# Fitting an antibody to a DM2 domain-containing protein

How can an antibody hold a surface where charged and aromatic side chains lie close together? Charges need partners to replace the water they lose on binding, while rings need a snug cover. This is the problem posed by the target, a DM2 domain-containing protein from Pseudomonadota.

Target sequence: MATKTTEKKAAAPKSAPKKETATKAASGTKPNALQQPLKPSPELAAIVGDNPLPRGEVVSKVWEHIKKHNLQNPENKREILADDKLKKIFGKDKCSMFEMNKHLAAHLKS

Starting antibody Fv: VH: EVQLVESGGGLVQPGGSLRLSCAASGFTFSKSWMNWVRQAPGKGLEWVGQILDKANNYTTHYAESVKGRFTISRDDSKNSLYLQMNSLKTEDTAVYYCARESPEDLGLYYWGQGTTVTVSS VL: DIVMTQTPLSLSVTPGQPASISCKSSQSLFELYGDAVLNWVLQKPGQSPQRLIYEVSKRASGVPDRFSGSGSGTDFTLKISRVEAEDVGVYYCMQTGRTSTFGQGTKLEIK

Predicted starting complex, target first:
Amino acid sequence: MATKTTEKKAAAPKSAPKKETATKAASGTKPNALQQPLKPSPELAAIVGDNPLPRGEVVSKVWEHIKKHNLQNPENKREILADDKLKKIFGKDKCSMFEMNKHLAAHLKS
Amino acid sequence: EVQLVESGGGLVQPGGSLRLSCAASGFTFSKSWMNWVRQAPGKGLEWVGQILDKANNYTTHYAESVKGRFTISRDDSKNSLYLQMNSLKTEDTAVYYCARESPEDLGLYYWGQGTTVTVSS
Amino acid sequence: DIVMTQTPLSLSVTPGQPASISCKSSQSLFELYGDAVLNWVLQKPGQSPQRLIYEVSKRASGVPDRFSGSGSGTDFTLKISRVEAEDVGVYYCMQTGRTSTFGQGTKLEIK
């Protein structure tokens, strides 16, 4: 039975919004030789490894660590409950997921 | 049984004001994050804003389309959520829903039946 | 704000056949929020919206197992393995980060 799902494609998405919010001067419209990996501090390297990584990969690896160790507060999943490794990065026992990226940025050498 | 009942909708002229209420029951309102979502006639859902619980200092967030004109508040002693709408525009015409956000799983878990706001001259 | 883009905007499906709806975010929800903020909402004709899927792939209470969600980062999918007449309505993806945003909606109709 050849049944065909009829679909209507979305209007062209506003695929450009990332350009206004994420980048200035179109510096690195895509990963290229100009987008540099950043060196993690020793504290951050305990989670993401010693090798320089782009900021997005660092954040992704930290999220992998958070999920692997169940570090989100079960009563408020916007809140990260730091284990010993994350305490060295946050400087405290917890932080919100919205604060976390500031702490991670402080541990990356440009 | 969880209930969310919106009220206060009606007809208002552009530039006018209206205050919506949402009465909650069947859950611990004071520990919930509450949201307003609207739907213009024949259109999709649009998030309006939210207000967090006391432990999070009743922090509010708003969609850009309503920022500066709409104010969300709550009264935990009355299990009530409010939306004060000022400087109304015809584009604000919609059904307005209140919705409970679950901090435990970050989703809009329970929805009211909606109240209709019509902004027209 | 994070833009959520759904495709297709409408589906016409013969009963018993599968359906698939795509949702793309303008920024990685994994990098921002660990994905946990991606939801699917169904609005049946004449009804208030109801939660269908949360945390990308978890079915809300009472949702049949023919509904499944998947994806990560910027690309998410809702699948219905066998569409039934009761599945008609508009499906929205939604992210519930600091601010919330919905996709445009996908209207599902029975052919």

H: and L: mark the antibody's heavy and light chains, and residues without a prefix belong to the target. Numbering is sequential along each chain, not by an antibody scheme. Every structure here is predicted, and each effect reflects a computed assessment of the interface, not a measurement.

At the start, the heavy chain meets the target loop from E75 to R78, while CDR-L1 reaches the helix from G56 to K67 and the loop residues M97 and F98. Each candidate is made from, and compared with, the best design so far, called the reference.

## Candidate 1

Does H:E104A + L:R98E weaken binding? No, it is predicted to strengthen it, and both mutations enter the reference. In CDR-H3, H:E104 rests against E75, whereas alanine only grazes P74, E75 and K77. In CDR-L3, position L:98 lies against F98 as either arginine or glutamate. Relief of repulsion with E75 is plausible, but neither mutation is tested alone.

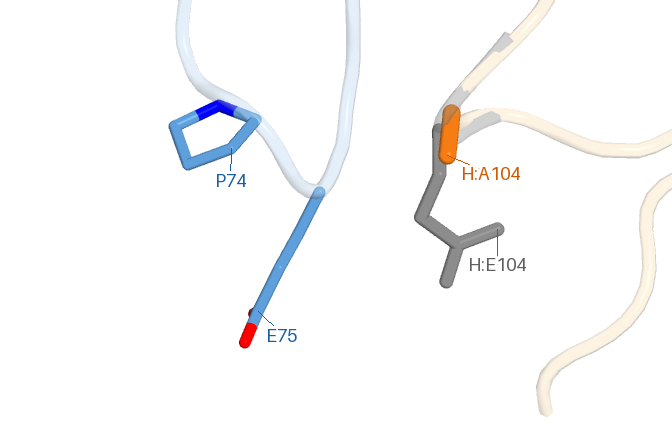
H:E104A beside P74 and E75, with the old side chain gray, the new one orange and target residues blue. The close-ups each come from a single predicted structure, whose polar contacts are dashed; some don't hold up in repeat predictions, and the text doesn't count them.

## Candidate 2

What is the expected outcome of L:Y33E? Binding is likely much impaired relative to the reference. This CDR-L1 position touches M97 and F98 before and after, but the pose shifts. L:D35 gains a salt bridge to K67 and L:E31 a backbone hydrogen bond to N101, while L:F30 and L:G34 lose hold of K67. A carboxylate probably makes a poor substitute for a ring against nonpolar side chains.

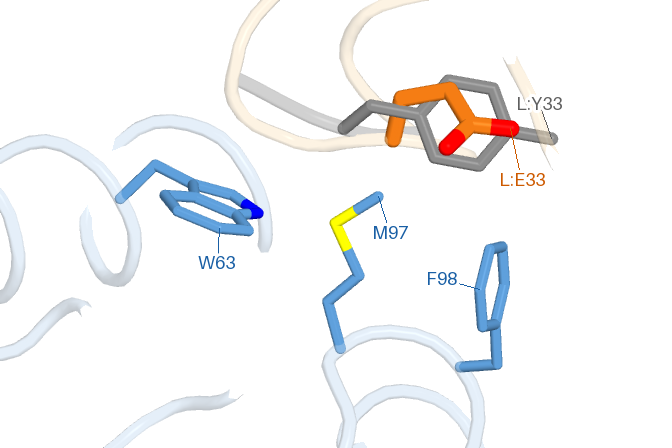
L:Y33E with W63, M97 and F98.

## Candidate 3

Can you tell whether L:G34W improves or worsens binding? It worsens it greatly in the prediction. L:G34, in CDR-L1, makes a backbone hydrogen bond to K67. With tryptophan the antibody cannot be placed reliably, so the new contacts are unknown. The loop may need glycine's small size or backbone freedom to approach the helix.

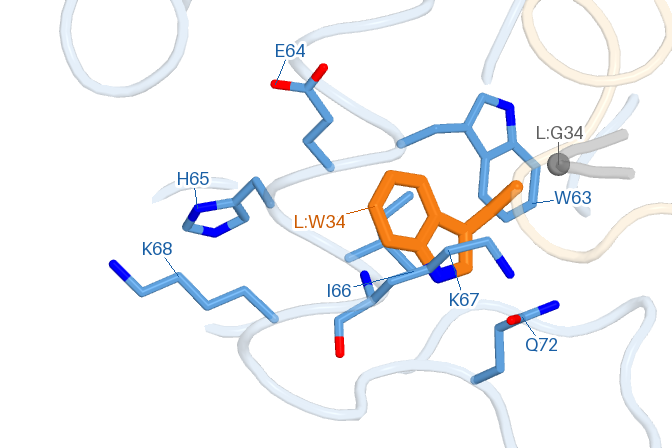
L:G34W laid onto the reference pose, near W63 through K68 and Q72.

## Candidate 4

Would the H:E101G + L:Y33R variant bind less well than the reference? Yes, it is expected to bind far less well. The mutations remove the CDR-H3 carboxylate that pairs with R78 and the CDR-L1 ring that covers M97 and F98. No dependable pose emerges, and the damage cannot be divided between them.

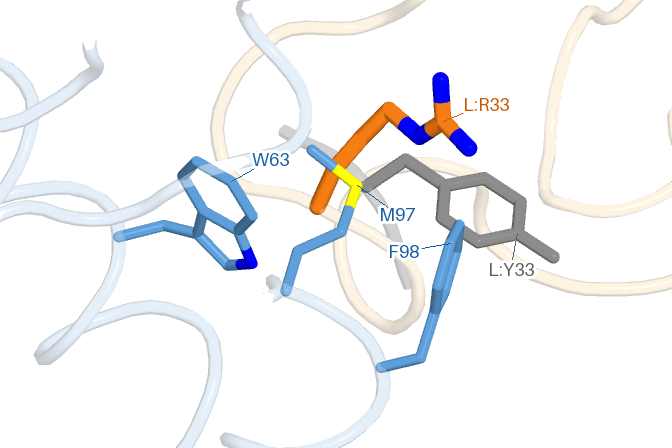
L:Y33R laid onto the reference pose, near W63, M97 and F98.

## Candidate 5

Does L:L32D + L:E55Q weaken binding? Yes, predicted binding falls sharply. In CDR-L1, L:L32 skims W63 and N101, and aspartate merely skims V59. In CDR-L2, the salt bridge from L:E55 to K77 gives way to a faint contact. The pose moves, and L:F30 leaves K67. Losing the charge pair, charging a nonpolar position or both could be responsible.

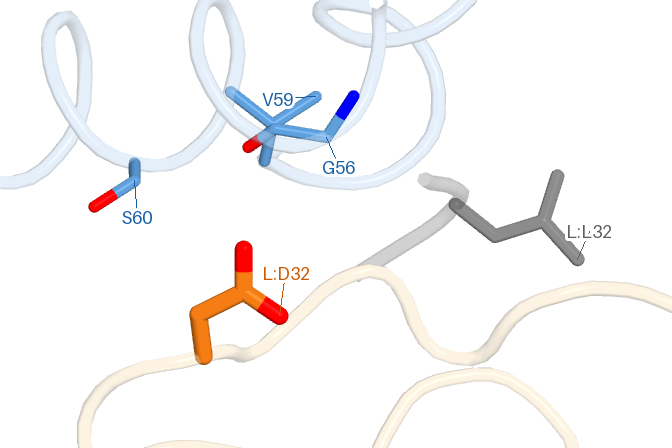
L:L32D with G56, V59 and S60, the reference overlaid on the new pose.

## Candidate 6

What should we expect of H:W33N? Binding is likely impaired relative to the reference. The CDR-H1 tryptophan lies against N76 and R78, while asparagine keeps no lasting contact. L:T5 picks up P13, but L:F30 loses K67. An indole offers arginine a broad, electron-rich face, which a short amide presumably cannot replace.

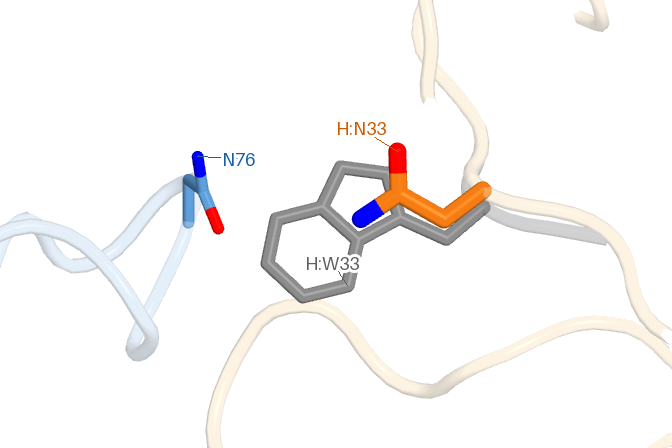
H:W33N near N76, the reference overlaid on the new pose.

## Candidate 7

Does H:W33Y improve or worsen binding? It worsens modelled binding by a large margin. Tyrosine keeps R78 but drops N76. As the antibody shifts, H:Q50 loses its hydrogen bond to R78 and L:F30 comes off W63 and K67, although L:Y33 gains a backbone hydrogen bond to W63 and L:D35 pairs with K77. Aromatic character alone seems insufficient, suggesting that tryptophan's particular shape matters.

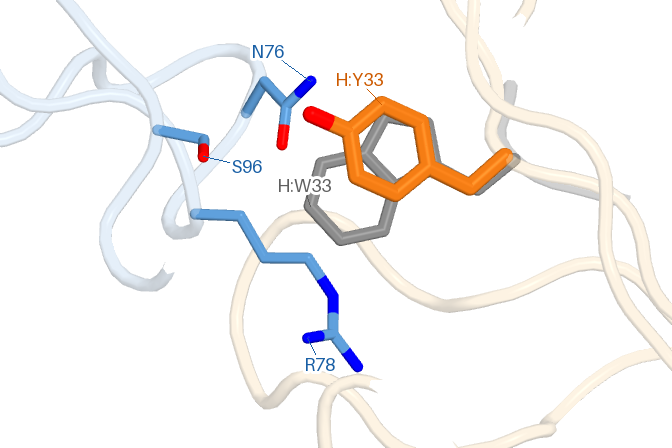
H:W33Y with N76, R78 and S96, the reference overlaid on the new pose.

## Candidate 8

Would the H:L52N variant bind less well? Yes, less well, according to the prediction. This CDR-H2 leucine only brushes R78, and asparagine has no steady partner. The pose shifts and the light chain gains backbone hydrogen bonds to W63, R78 and N101, but H:Q50 loses its bond to R78, L:F30 leaves K67 and L:Y33 leaves M97. Leucine may help shape the pocket around R78.

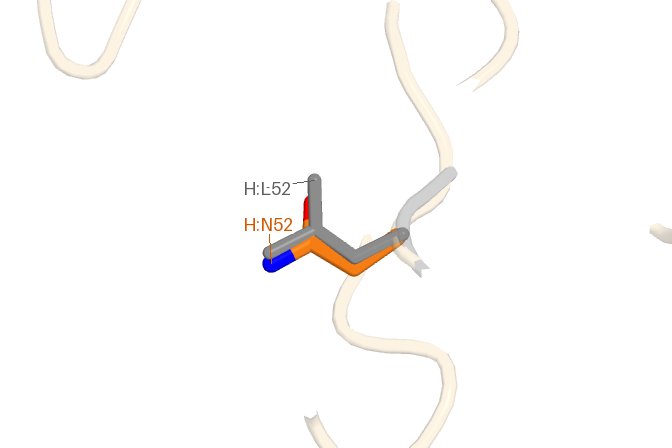
H:L52N, with no target residue near enough to be drawn.

## Candidate 9

Does L:G97P weaken binding? Yes, it is predicted to. The CDR-L3 glycine makes a backbone hydrogen bond to R78; proline instead leans on F98, and L:F30 loses K67. Proline restricts the backbone and lacks an amide hydrogen, so it probably cannot reproduce glycine's bonding arrangement.

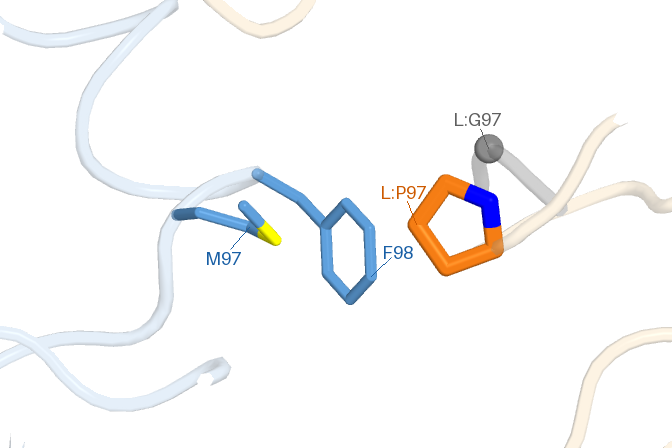
L:G97P with M97 and F98, the reference overlaid on the new pose.

## Candidate 10

How is H:P103Y expected to compare with the reference? Binding is likely much impaired. In CDR-H3, tyrosine preserves proline's main-chain hydrogen bond with the K77 backbone and adds contact with E75, yet the antibody adopts a different pose. Proline's compact, rigid ring may be what holds this loop in a suitable shape.

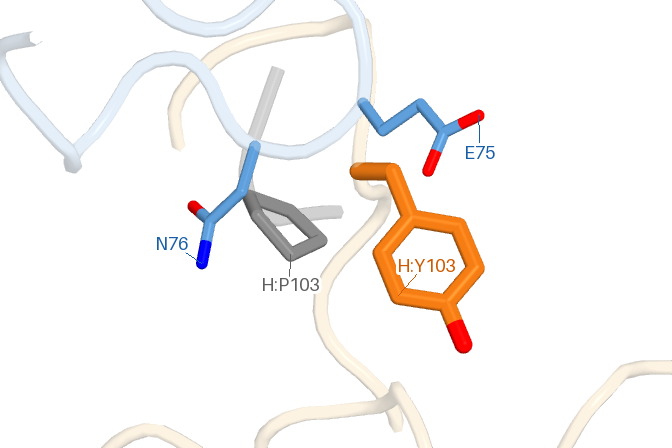
H:P103Y with E75 and N76, the reference overlaid on the new pose.

## Candidate 11

Can you tell whether L:L32I helps or harms binding? It harms predicted binding. Leucine's glancing contacts with W63 and N101 become a backbone hydrogen bond to N101. In the shifted pose, L:D35 pairs with K67 and L:T96 bonds to R78, while L:F30 and H:Q50 lose those respective partners. Branching nearer the backbone may reshape CDR-L1, though the contacts alone do not explain the decline.

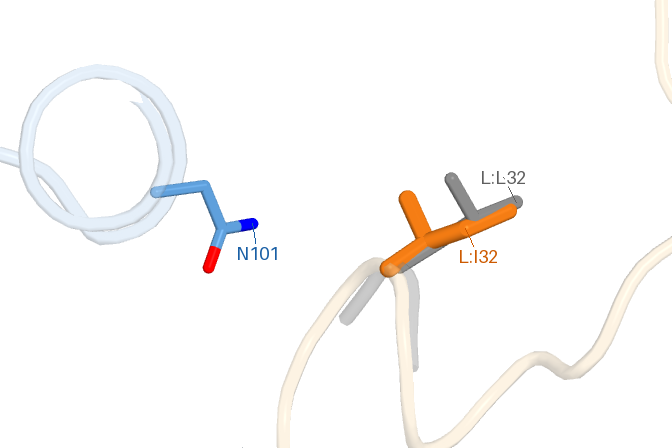
L:L32I near N101, the reference overlaid on the new pose.

## Candidate 12

Would the L:E31Y variant bind less well than the reference? Yes, its computed binding is weaker. The CDR-L1 glutamate sits against G56, whereas tyrosine only grazes G56, V59 and S60. The pose shifts, and L:F30 no longer rests on W63 or K67. A bulky ring seems to fit poorly against this part of the helix.

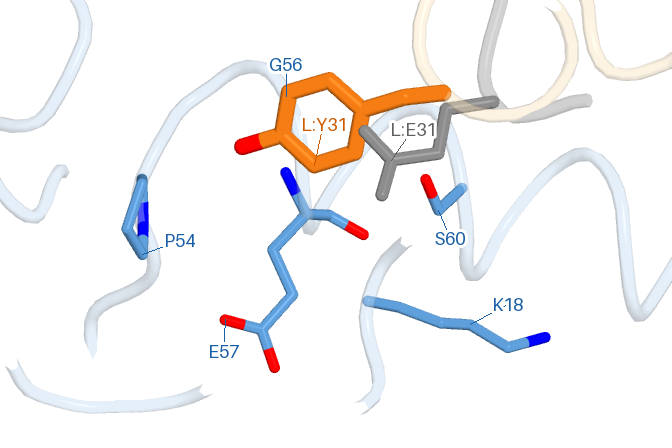
L:E31Y with K18, P54, G56, E57 and S60, the reference overlaid on the new pose.

## Candidate 13

Does H:W33N + L:L32N weaken binding? Yes, the predicted loss is large. Gone are the tryptophan against N76 and R78 and the leucine near W63 and N101, and the resulting pose is too uncertain to read. Since H:W33N alone costs less in candidate 6, L:L32N probably adds to the harm.

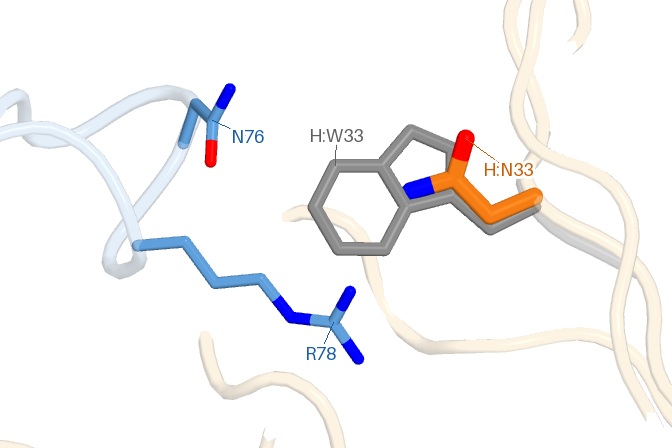
H:W33N laid onto the reference pose, near N76 and R78.

## Candidate 14

What is the expected outcome of H:P103H? Binding is likely impaired relative to the reference. Histidine keeps the backbone bond with K77 and adds contact with N76. The pose shifts, L:T96 bonds to R78 in place of H:Q50, and both L:F30 and L:G34 lose K67. As with tyrosine, keeping the local bond apparently does not make up for losing proline's shape.

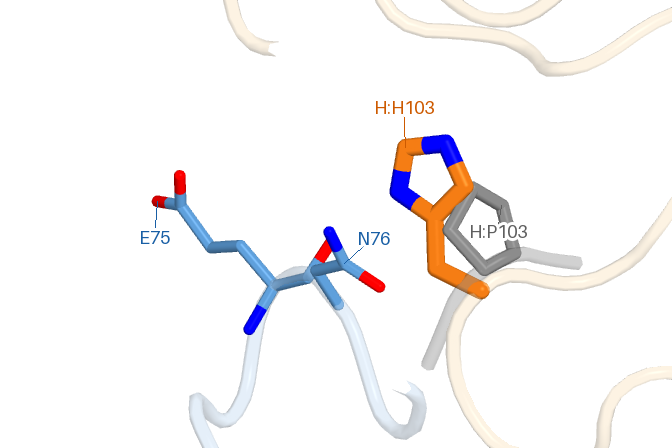
H:P103H with E75 and N76.

## Candidate 15

Does L:E31Q improve or worsen binding? It improves it in the prediction, and the mutation joins the reference. Glutamine still sits against G56, but adds hydrogen bonds to the G56 backbone and to S60, plus a backbone hydrogen bond to W63. Neighbouring L:F30 also gains a backbone bond to W63. Tyrosine removes the charge too, so the likely advantage is an amide that donates hydrogen bonds while keeping glutamate's size.

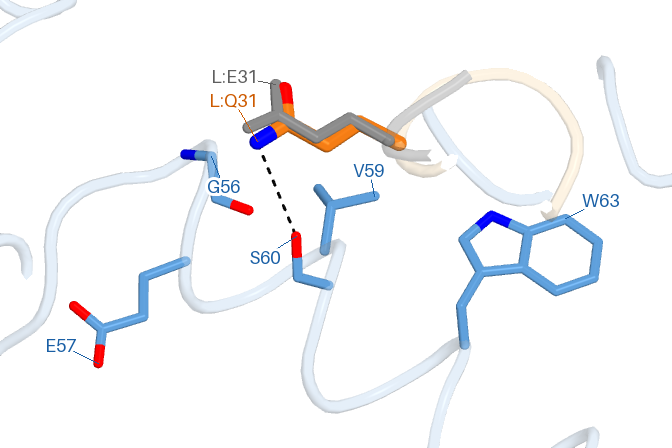
L:E31Q with G56, E57, V59, S60 and W63.

## Candidate 16

Would the L:A36N variant bind less well than the reference? No, it is predicted to bind better, and the mutation is kept. This CDR-L1 alanine has no regular target partner, whereas asparagine hydrogen-bonds to K67 and Q72 as the pose adjusts. The amide appears to reach polar groups that a methyl cannot engage.

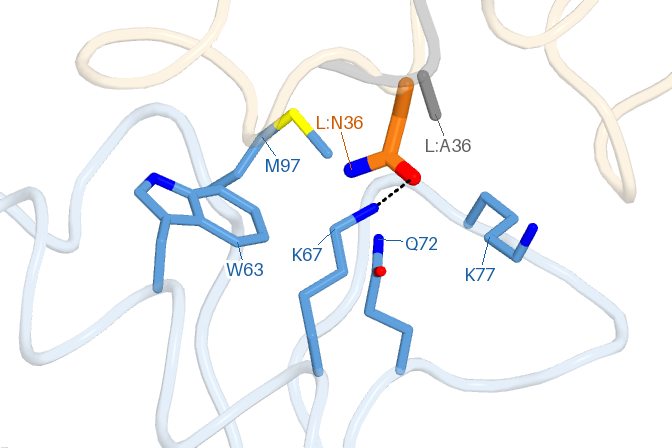
L:A36N with W63, K67, Q72, K77 and M97, the reference overlaid on the new pose.

## The resulting design

Candidate 16 is the best overall. It carries H:E104A + L:E31Q + L:A36N + L:R98E and is predicted to bind far better than the start.

Its sequence: VH: EVQLVESGGGLVQPGGSLRLSCAASGFTFSKSWMNWVRQAPGKGLEWVGQILDKANNYTTHYAESVKGRFTISRDDSKNSLYLQMNSLKTEDTAVYYCARESPADLGLYYWGQGTTVTVSS VL: DIVMTQTPLSLSVTPGQPASISCKSSQSLFQLYGDNVLNWVLQKPGQSPQRLIYEVSKRASGVPDRFSGSGSGTDFTLKISRVEAEDVGVYYCMQTGETSTFGQGTKLEIK

Its interface is modelled with confidence. L:Q31 keeps its bonds to G56 and W63, though not to S60. The light-chain framework also meets the target's N-terminal stretch, with L:T5 on P13, L:T7 and L:L9 on A10, and a main-chain hydrogen bond between L:L9 and K8.

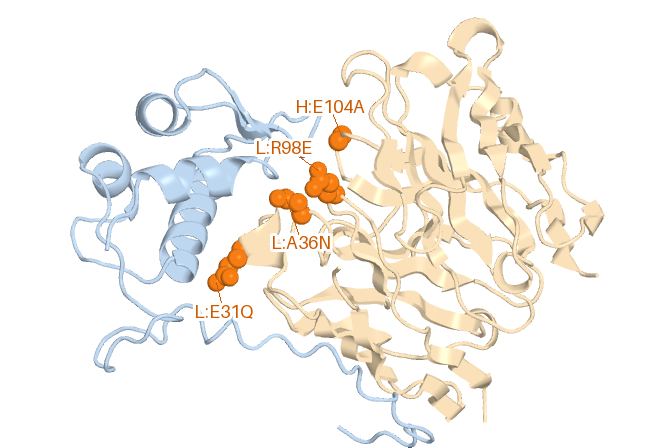
The whole complex, with the target pale blue, the antibody pale orange and side chains that differ from the start as orange spheres.

## What this target wants from a binder

The predictions favor surrounding R78 with tryptophan at H:33, a carboxylate at H:101 and hydrogen bonds from H:Q50 and L:G97. Next to it, K77 meets the backbone of H:P103 and the charge of L:E55, with H:L106 against both target residues. The two salt bridges are only removed alongside other mutations, so their individual worth is uncertain.

Along the helix, the predictions favor neutral amides at L:31 and L:36 and glycine at L:34, with L:F30 lying across S60, W63 and E64. M97 and F98 suit the aromatic ring of L:Y33. H:A104 and L:E98 are favored as a pair.

They argue against charge at L:33, bulky rings at L:31, L:34 or H:103, proline at L:97 and smaller side chains at H:33. They also favor keeping H:L52 and L:L32, although these hardly meet the target. A new contact seems worth little when it unsettles the existing hold on R78 and the helix.